The target is a plasmid stabilization protein from Frankia.

Target sequence: MSDLYDVQWSRSARRAIAEELPESVASAVLKLATGPLREEPRRVGKPLHEPFDGLWSARRATYRVIYSIDDDKRLVMIEMVKRRRHSYRP

Starting nanobody, numbered sequentially along the chain: QVQLQESGGGLVQPGGSLRLSCAASGSPVSTSIVGWYRQAPGKQREPVAISLLSGITEYAEPVKGRFTISRDNAQNKVYLQMNSLKPEDTAVYYCWLLSKDEPGASWGQGTQVTVSS

Predicted complex (target, then binder):
């Protein structure tokens, strides 16, 4: 029996899901968090490089989920849901 | 646009303390991942500390127990309290910030810390 990771959210990430993201994006992020991140957090995303050493990123649509993995506590902490900002100004 | 300005560096004797300050503008510290890096002359820059939005902080092994990262969200500042300083802590110290609205990290210009007799 494989052990799943517990998934927790920063206050900022929780607010993004509840209030800031489009509903379809929030749903996609929640599906990522309740399934693949709990099962295989190192396969669903990629490790980030300097200066973000120790953080990971998983992509859904135009959004990225930034998270950390604590193997001792079996915890994935979702720190930030970051959208790719696209500025258009004619 | 995010801008960062470090201050508080200087010359200090071994065993002394310094508090570095990083003033941010253009994005709230309260919704950003923040951290400190350092670069000694002739060496690759290396991580020092990171403060995550969950409240988790992490430190590079050489500084654990001696350095503390903290935030002042009301003043939009990040701090690095450095205690029990050693000559090997001599470096330029950089703060960095990742906001949710920018593609990558924003960096300050650095502040020199010199630990010497």
């Amino acid at each position: 029996m494989s052990d799943l990771y517990d998934v927790q959210w920063s206050r900022s990430a929780r607010r993004a899901i509840a209030e800031e993201l489009p509903e379809s994006v929030a749903s996609a992020v929640l599906k990522l968090a309740t399934g693949p991140l709990r099962e295989e957090p190192r396969r669903v995303g990629k490790p980030l490089h300097e200066p973000f050493d120790g953080l990971w990123s998983a992509r859904r649509a135009t959004y990225r989920v930034i998270y950390s993995i604590d193997d001792d506590k079996r915890l994935v902490m979702i720190e930030m849901v970051k959208r790719r900002r696209h500025s258009y100004r004619p | 646009q995010v801008q960062l300005q470090e201050s508080g560096g200087g010359l200090v004797q071994p065993g002394g303390s310094l508090r570095l300050s990083c003033a941010a503008s253009g994005s709230p510290v309260s919704t950003s991942i923040v951290g400190w890096y350092r670069q000694a002359p002739g060496k690759q820059r290396e991580p020092v500390a990171i403060s995550l939005l969950s409240g988790i902080t992490e430190y590079a092994e050489p500084v654990k127990g001696r350095f503390t990262i903290s935030r002042d969200n009301a003043q939009n500042k990040v701090y690095l309290q450095m205690n029990s300083l050693k000559p090997e802590d001599t470096a330029v110290y950089y703060c960095w910030l990742l906001s949710k609205d920018e593609p990558g990290a924003s960096w300050g210009q650095g502040t020199q810390v010199t630990v010497s007799s």

All structures and binding outcomes described here come from computational prediction and have not been measured.

The first mutant is S54N. In the binder's CDR2, S54 rests against the target's M77 and hydrogen-bonds to its E79, including through the backbone. Predicted affinity is far lower than for the starting design. The mutant has no reliable docked structure, so its contacts cannot be read. Asparagine is also polar, but its larger amide may not fit where the serine hydroxyl does.

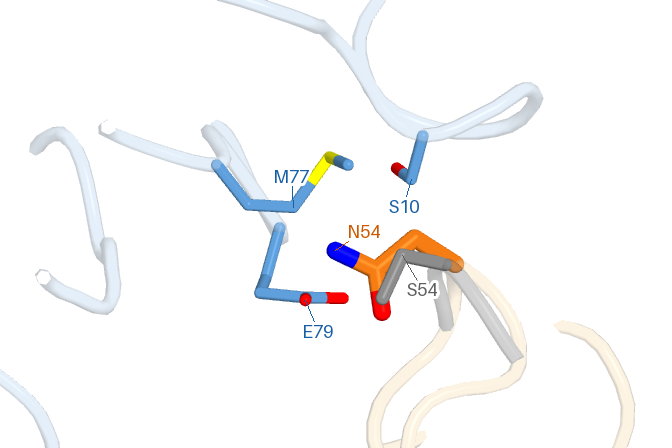
S54N, overlaid on the starting pose near target S10, M77 and E79, with the old side chain gray, the new one orange and target residues blue. Here and below, any dashes link polar atoms that lie close in one sampled model; the description keeps to bonds found in a majority of the models.

E102S alters a CDR3 residue that makes a backbone hydrogen bond to target K82. The replacement is predicted to be beneficial, and this mutant becomes the current lead. Serine keeps the same bond, so the contacts do not explain the gain. Glutamate had no salt bridge here, and its charge may have been a burden.

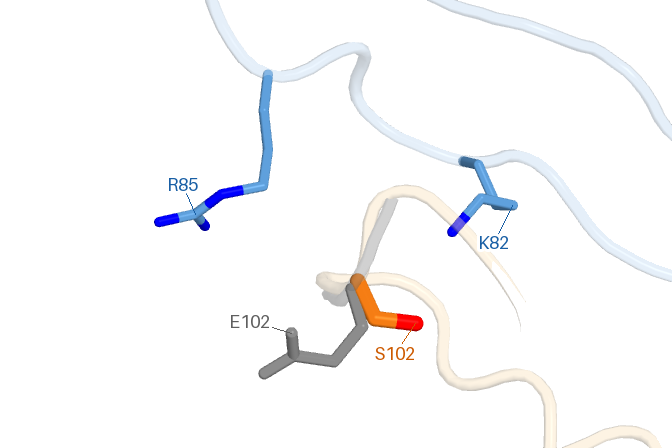
E102S beside target K82 and R85.

Also in CDR3, L98 lies against target F52, M80 and K82. With L98I, predicted affinity is lower, and leucine stays. Isoleucine reaches F52 and M80 but not K82. Elsewhere, binder I50 gains contact with target L55, while framework Y37 loses its contacts with target E50 and D53. Moving the branch closer to the backbone probably changes the fit enough to disturb neighboring residues.

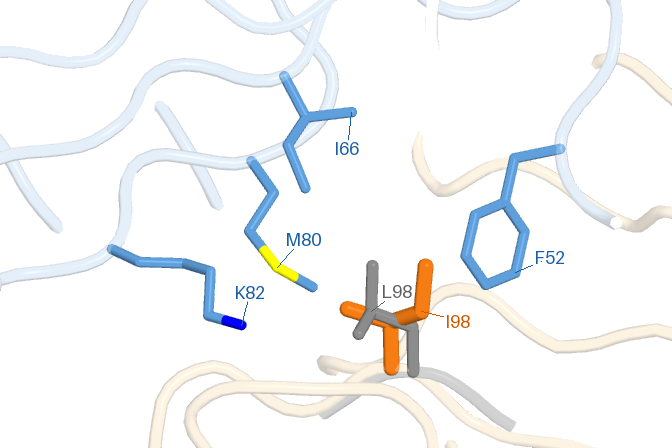
L98I among target F52, I66, M80 and K82.

G104P+A105L changes adjacent CDR3 residues: G104 has no lasting contact with the target, and A105 sits on target P51 and F52. The pair is predicted to be strongly deleterious and is discarded. L105 covers the same two residues, P104 makes no steady contact, and binder Y37 loses its hydrogen bond to target D53. Proline may forbid a backbone shape that glycine allows, although this mutant cannot separate the two replacements.

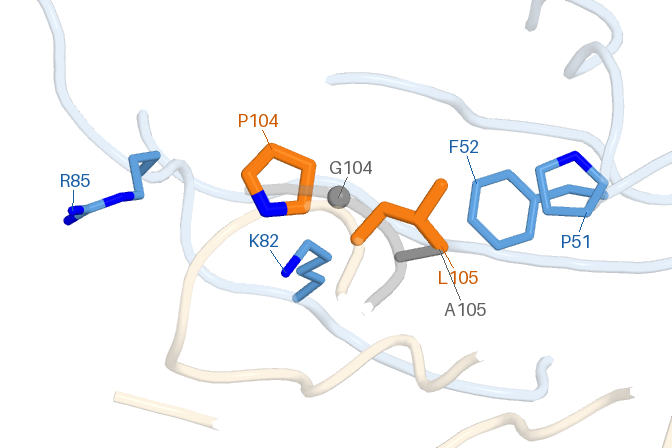
G104P+A105L with target P51, F52, K82 and R85.

S102Q revisits the binder serine that bonds through the backbone to target K82. Predicted affinity is essentially unchanged, so the current lead keeps serine. Glutamine preserves the bond. Since two uncharged residues of different length both fare better than glutamate, charge seems to matter more here than size.

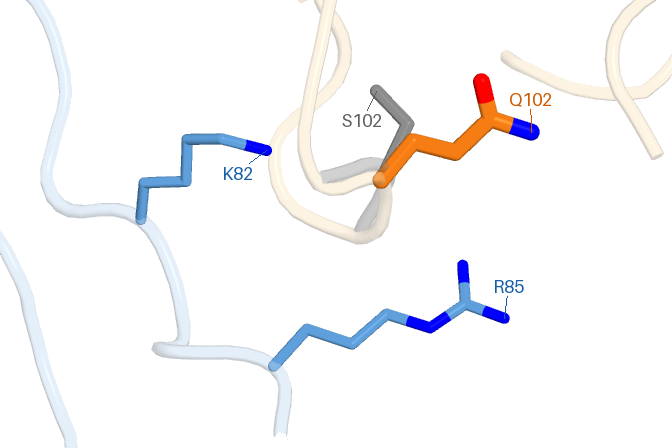
S102Q beside target K82 and R85.

L52Y+L98E replaces two binder leucines. L52, in CDR2, contacts target L55 and E79, while L98 contacts target F52, M80 and K82. Predicted affinity falls sharply, and neither replacement is kept. Y52 retains the old contacts, adds target S68 and hydrogen-bonds to the backbone of target G54. E98 trades its packing for a salt bridge with K82. The binder shifts, finding some new contacts but pulling its Y37 away from target E50, P51 and D53. The new polar bonds apparently do not repay the disrupted fit.

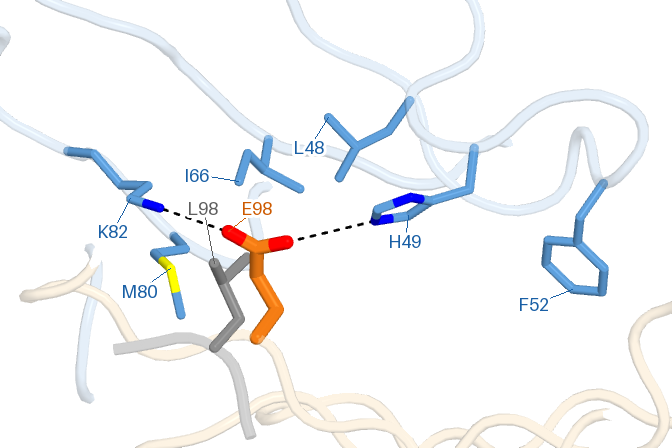
L98E, from the double mutant, near target H49, F52, I66, M80 and K82.

At the start of CDR2, binder I50 only grazes target L55. I50V is predicted to be deleterious, leaving the current lead in place. Valine, shorter by one carbon, has no steady target contact. Even a marginal hydrophobic contact may be useful, or isoleucine may help support the binder's own surface.

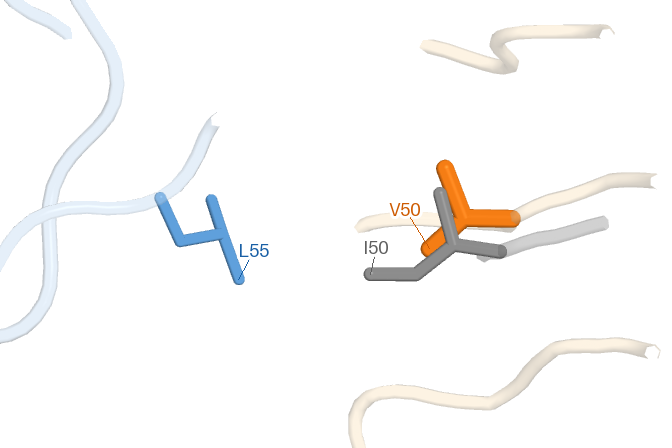
I50V opposite target L55.

S54K puts lysine in place of the CDR2 serine that touches target M77 and bonds to target E79. Predicted affinity is much lower, and the mutant is set aside. No dependable pose emerges. A positive charge near E79 might look attractive, but lysine, like asparagine, is probably too large for the site.

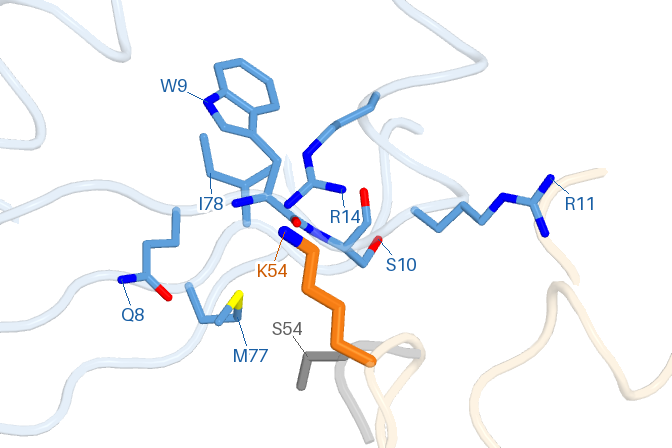
S54K, overlaid on the current lead's pose near target Q8, S10, R11, R14 and M77.

E58K+K100P combines replacements in two loops. E58, in CDR2, has no steady target contact. K100, in CDR3, forms a salt bridge with target E20, lies against M80 and makes a backbone hydrogen bond to K82. Together they give higher predicted affinity, and both join E102S in the current lead. K58 brushes target G54 and S68, while P100 keeps only the M80 contact. The salt bridge is evidently dispensable in this combination. Proline may hold CDR3 in a favorable shape, or lysine at 58 may suit the nearby acidic target residues, but the credit cannot be divided.

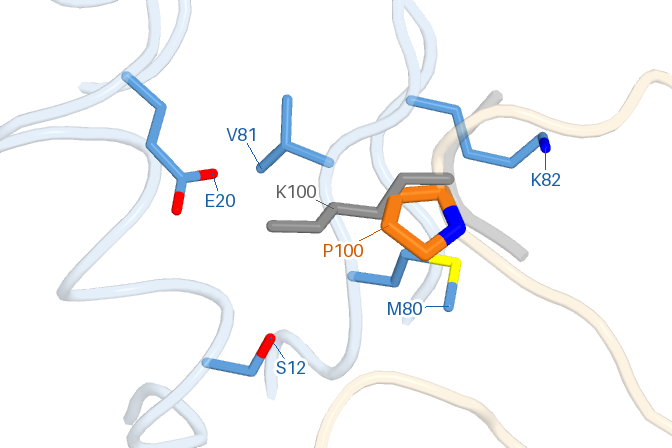
K100P, from the double mutant, near target E20, M80, V81 and K82.

L98E is now tested alone, on a current lead whose L98 lies against target F52 and M80. It is predicted to be deleterious and is not adopted. Glutamate forms salt bridges with target R64 and K82 and touches I66, but leaves F52 and M80. Binder Y37 moves from target E50 and P51 to H49, and binder R45 loses its salt bridge with E50. Charge pairs must pay for the water they displace, and here they seem a poor substitute for hydrophobic packing.

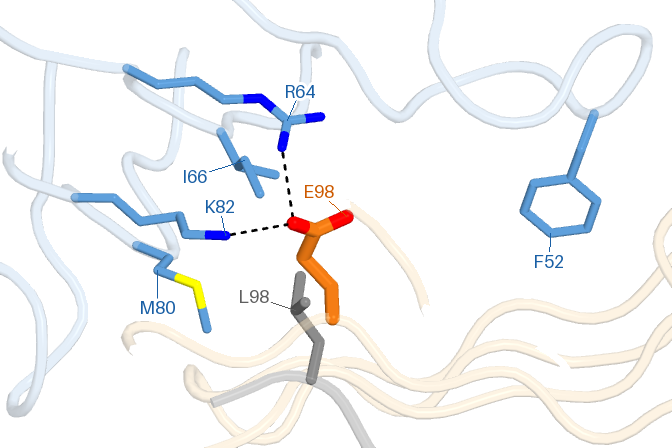
L98E among target F52, R64, I66, M80 and K82.

L98Q+P103H changes the same leucine, on target F52 and M80, along with a CDR3 proline that has no steady contact. Predicted affinity is far lower, so both original residues remain. Q98 hydrogen-bonds to target K82 but gives up the packing, and H103 only skims K82. Binder P47 and I50 now meet target F52, while binder W96 loses it, A105 loses target P51, and R45 loses its salt bridge. A polar residue at 98 again seems to unsettle the hydrophobic patch, though histidine may share the blame.

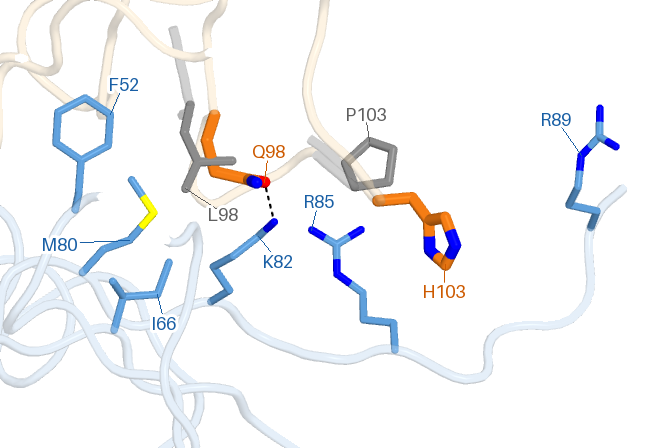
L98Q+P103H with target F52, I66, M80, K82 and R85.

P103S replaces just that proline, which makes no regular contact with the target. The change is predicted to be neutral, and the current lead retains proline. Serine settles against target R85 with no evident benefit. The loop does not appear to need proline's rigidity at this position.

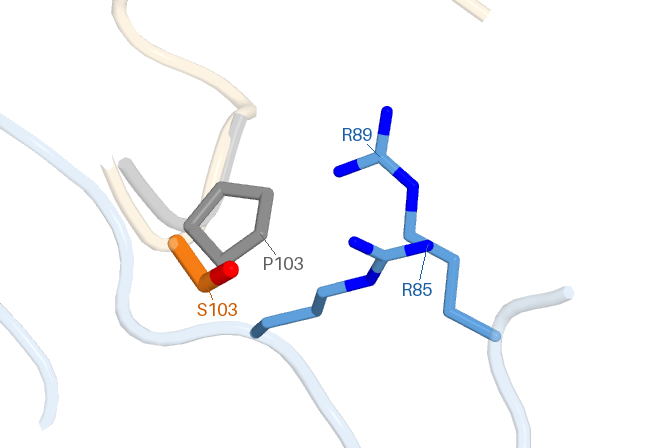
P103S near target R85 and R89.

In CDR1, binder S32 lightly touches target M80. S32I is predicted to be strongly deleterious and is dropped. Isoleucine touches M80 just as lightly, so the contacts offer no explanation. A bulky branched side chain may disturb the binder's own loop.

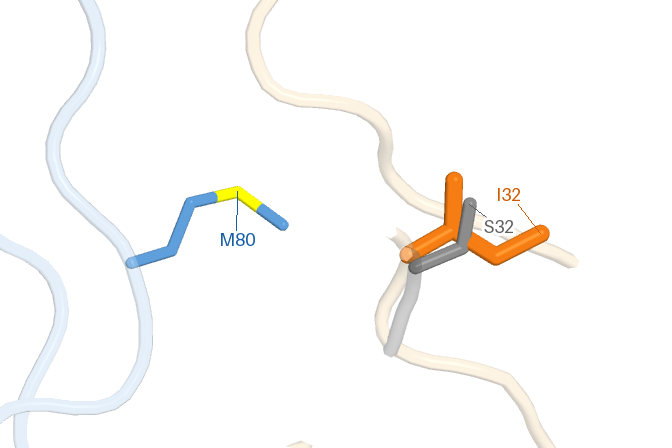
S32I beside target M80.

S54R+G104E alters the CDR2 serine, which now contacts target S10 as well as M77 and E79, and the CDR3 glycine, which has no steady contact. Predicted affinity drops steeply, and the current lead is unchanged. The model cannot place this mutant with confidence. Arginine fits the pattern of larger residues faring badly at 54, but glutamate at 104 may also contribute.

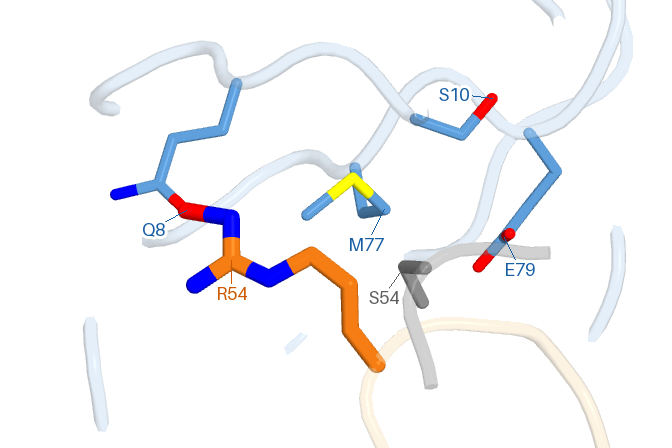
S54R, from the double mutant, near target Q8, S10, M77 and E79.

In K58T+S99P, the replaced residues are the CDR2 lysine that brushes target G54 and S68 and a CDR3 serine with a backbone hydrogen bond to target K82. The combination has much lower predicted affinity and is not carried forward. T58 has no steady contact, while P99 keeps the bond. The cost could lie in the lost lysine or in strain from consecutive prolines at 99 and 100; the contacts do not settle it.

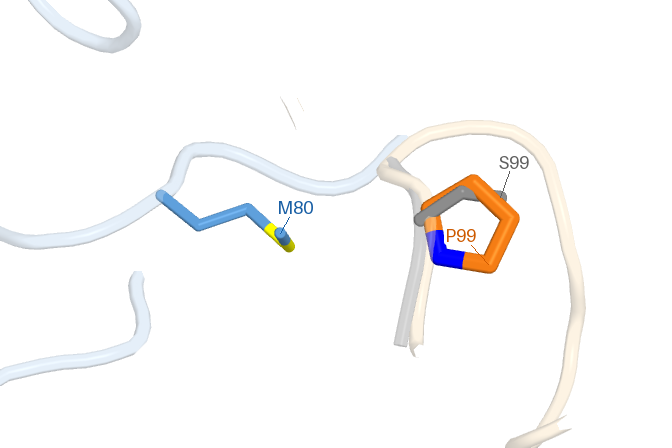
S99P, from the double mutant, near target M80.

L52F places an aromatic ring where the binder's leucine meets target L55 and E79. The replacement is predicted to be strongly deleterious, and leucine is retained. Phenylalanine touches the same residues, so any difference probably lies in how well it fits. A broad, rigid ring may be awkward here, which would also agree with the earlier tyrosine-containing mutant.

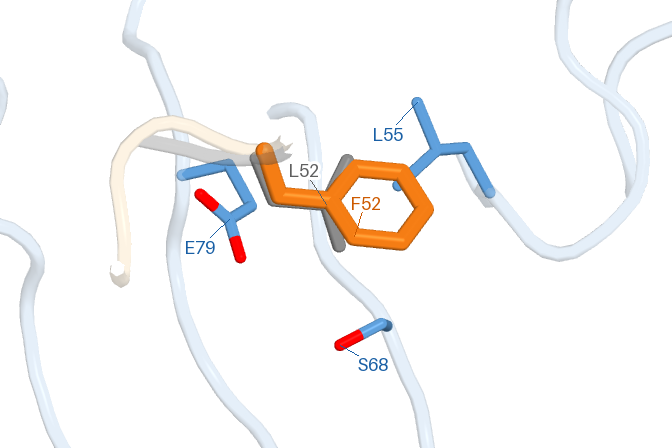
L52F with target L55, S68 and E79.

G104T isolates the CDR3 glycine, which still has no steady target contact. Predicted affinity is lower, so glycine stays. Threonine makes no lasting contact either. Every mutant that replaces this glycine has lost ground, suggesting that the loop needs a backbone conformation that is difficult for residues with side chains.

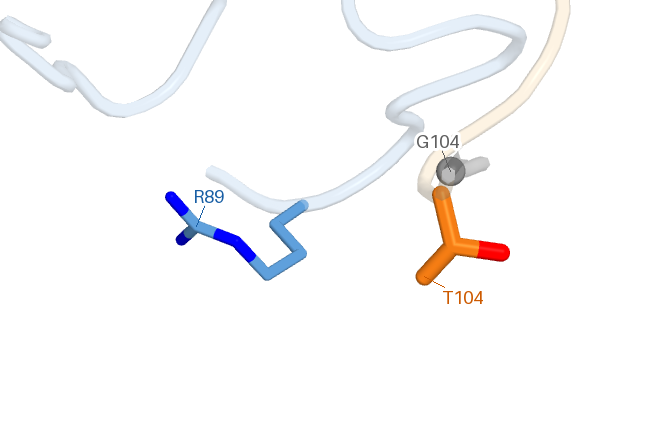
G104T near target R89.

L53P+A105L changes both CDR2 and CDR3. L53 lies against target S12 and M80 and makes a backbone hydrogen bond to E79, while A105 sits on target P51 and F52. The pair is predicted to be beneficial and enters the current lead. P53 rests on E79 without the hydrogen bond, and L105 covers P51 and F52. Binder T31 now reaches target S12, I33 reaches F52, and Y37 hydrogen-bonds to E50. In exchange, binder R45 loses its salt bridge, L98 leaves M80, and W107 leaves P51. Proline may stiffen CDR2 and leucine may fill the hydrophobic patch better, though neither is tested alone. The presence of A105L here makes G104P the likelier culprit in their earlier pairing.

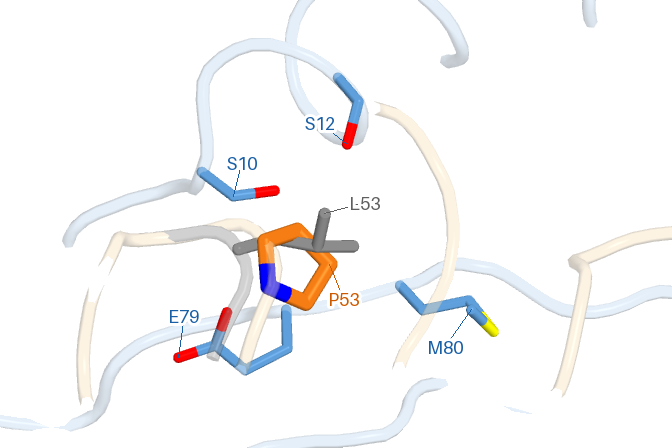
L53P, from the double mutant, near target S10, S12, E79 and M80.

The best design overall carries L53P+E58K+K100P+E102S+A105L. Its predicted affinity is far higher than that of the starting nanobody, and its interface is modelled with confidence.

Final sequence: QVQLQESGGGLVQPGGSLRLSCAASGSPVSTSIVGWYRQAPGKQREPVAISLPSGITKYAEPVKGRFTISRDNAQNKVYLQMNSLKPEDTAVYYCWLLSPDSPGLSWGQGTQVTVSS

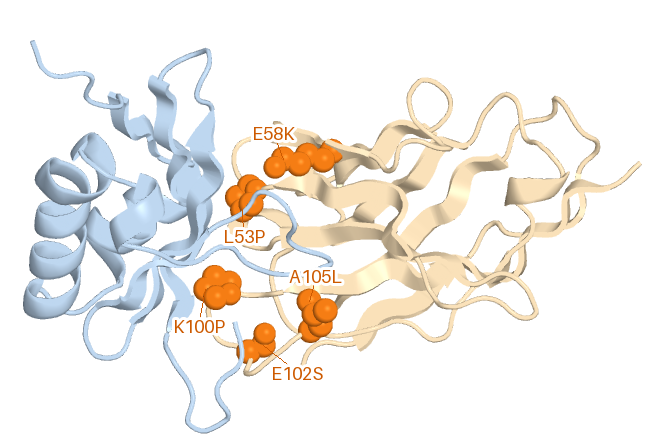
The final complex, with the target pale blue, the binder pale orange and the side chains that differ from the start shown as orange spheres.

Against this target, the predictions favor hydrophobic cover for the loop residues P51 and F52, supplied collectively by binder I33, Y37, W96, L98 and L105. Leucine is preferred at binder position 98. Its isomer fares worse, and so do the mutants with polar residues there, even when they form salt bridges.

Along the target strand from M77 to R83, the predictions favor close fit and backbone hydrogen bonds. Binder position 54 needs a small residue, with serine bonding to target E79. Position 52 suits leucine against target L55, supported by isoleucine at 50. Binder S99 and S102 make backbone bonds to target K82, and P100 rests on M80 and bonds to the backbone of R83. An uncharged side chain is preferred at 102, while 103 accepts proline or serine.

The predictions argue against enlarging binder S54 or S32, placing an aromatic ring at 52, and replacing G104. Prolines at 53 and 100 appear in improved pairs, and those at 99 and 104 in much poorer ones, so stiffening a loop seems useful only where its backbone already suits proline.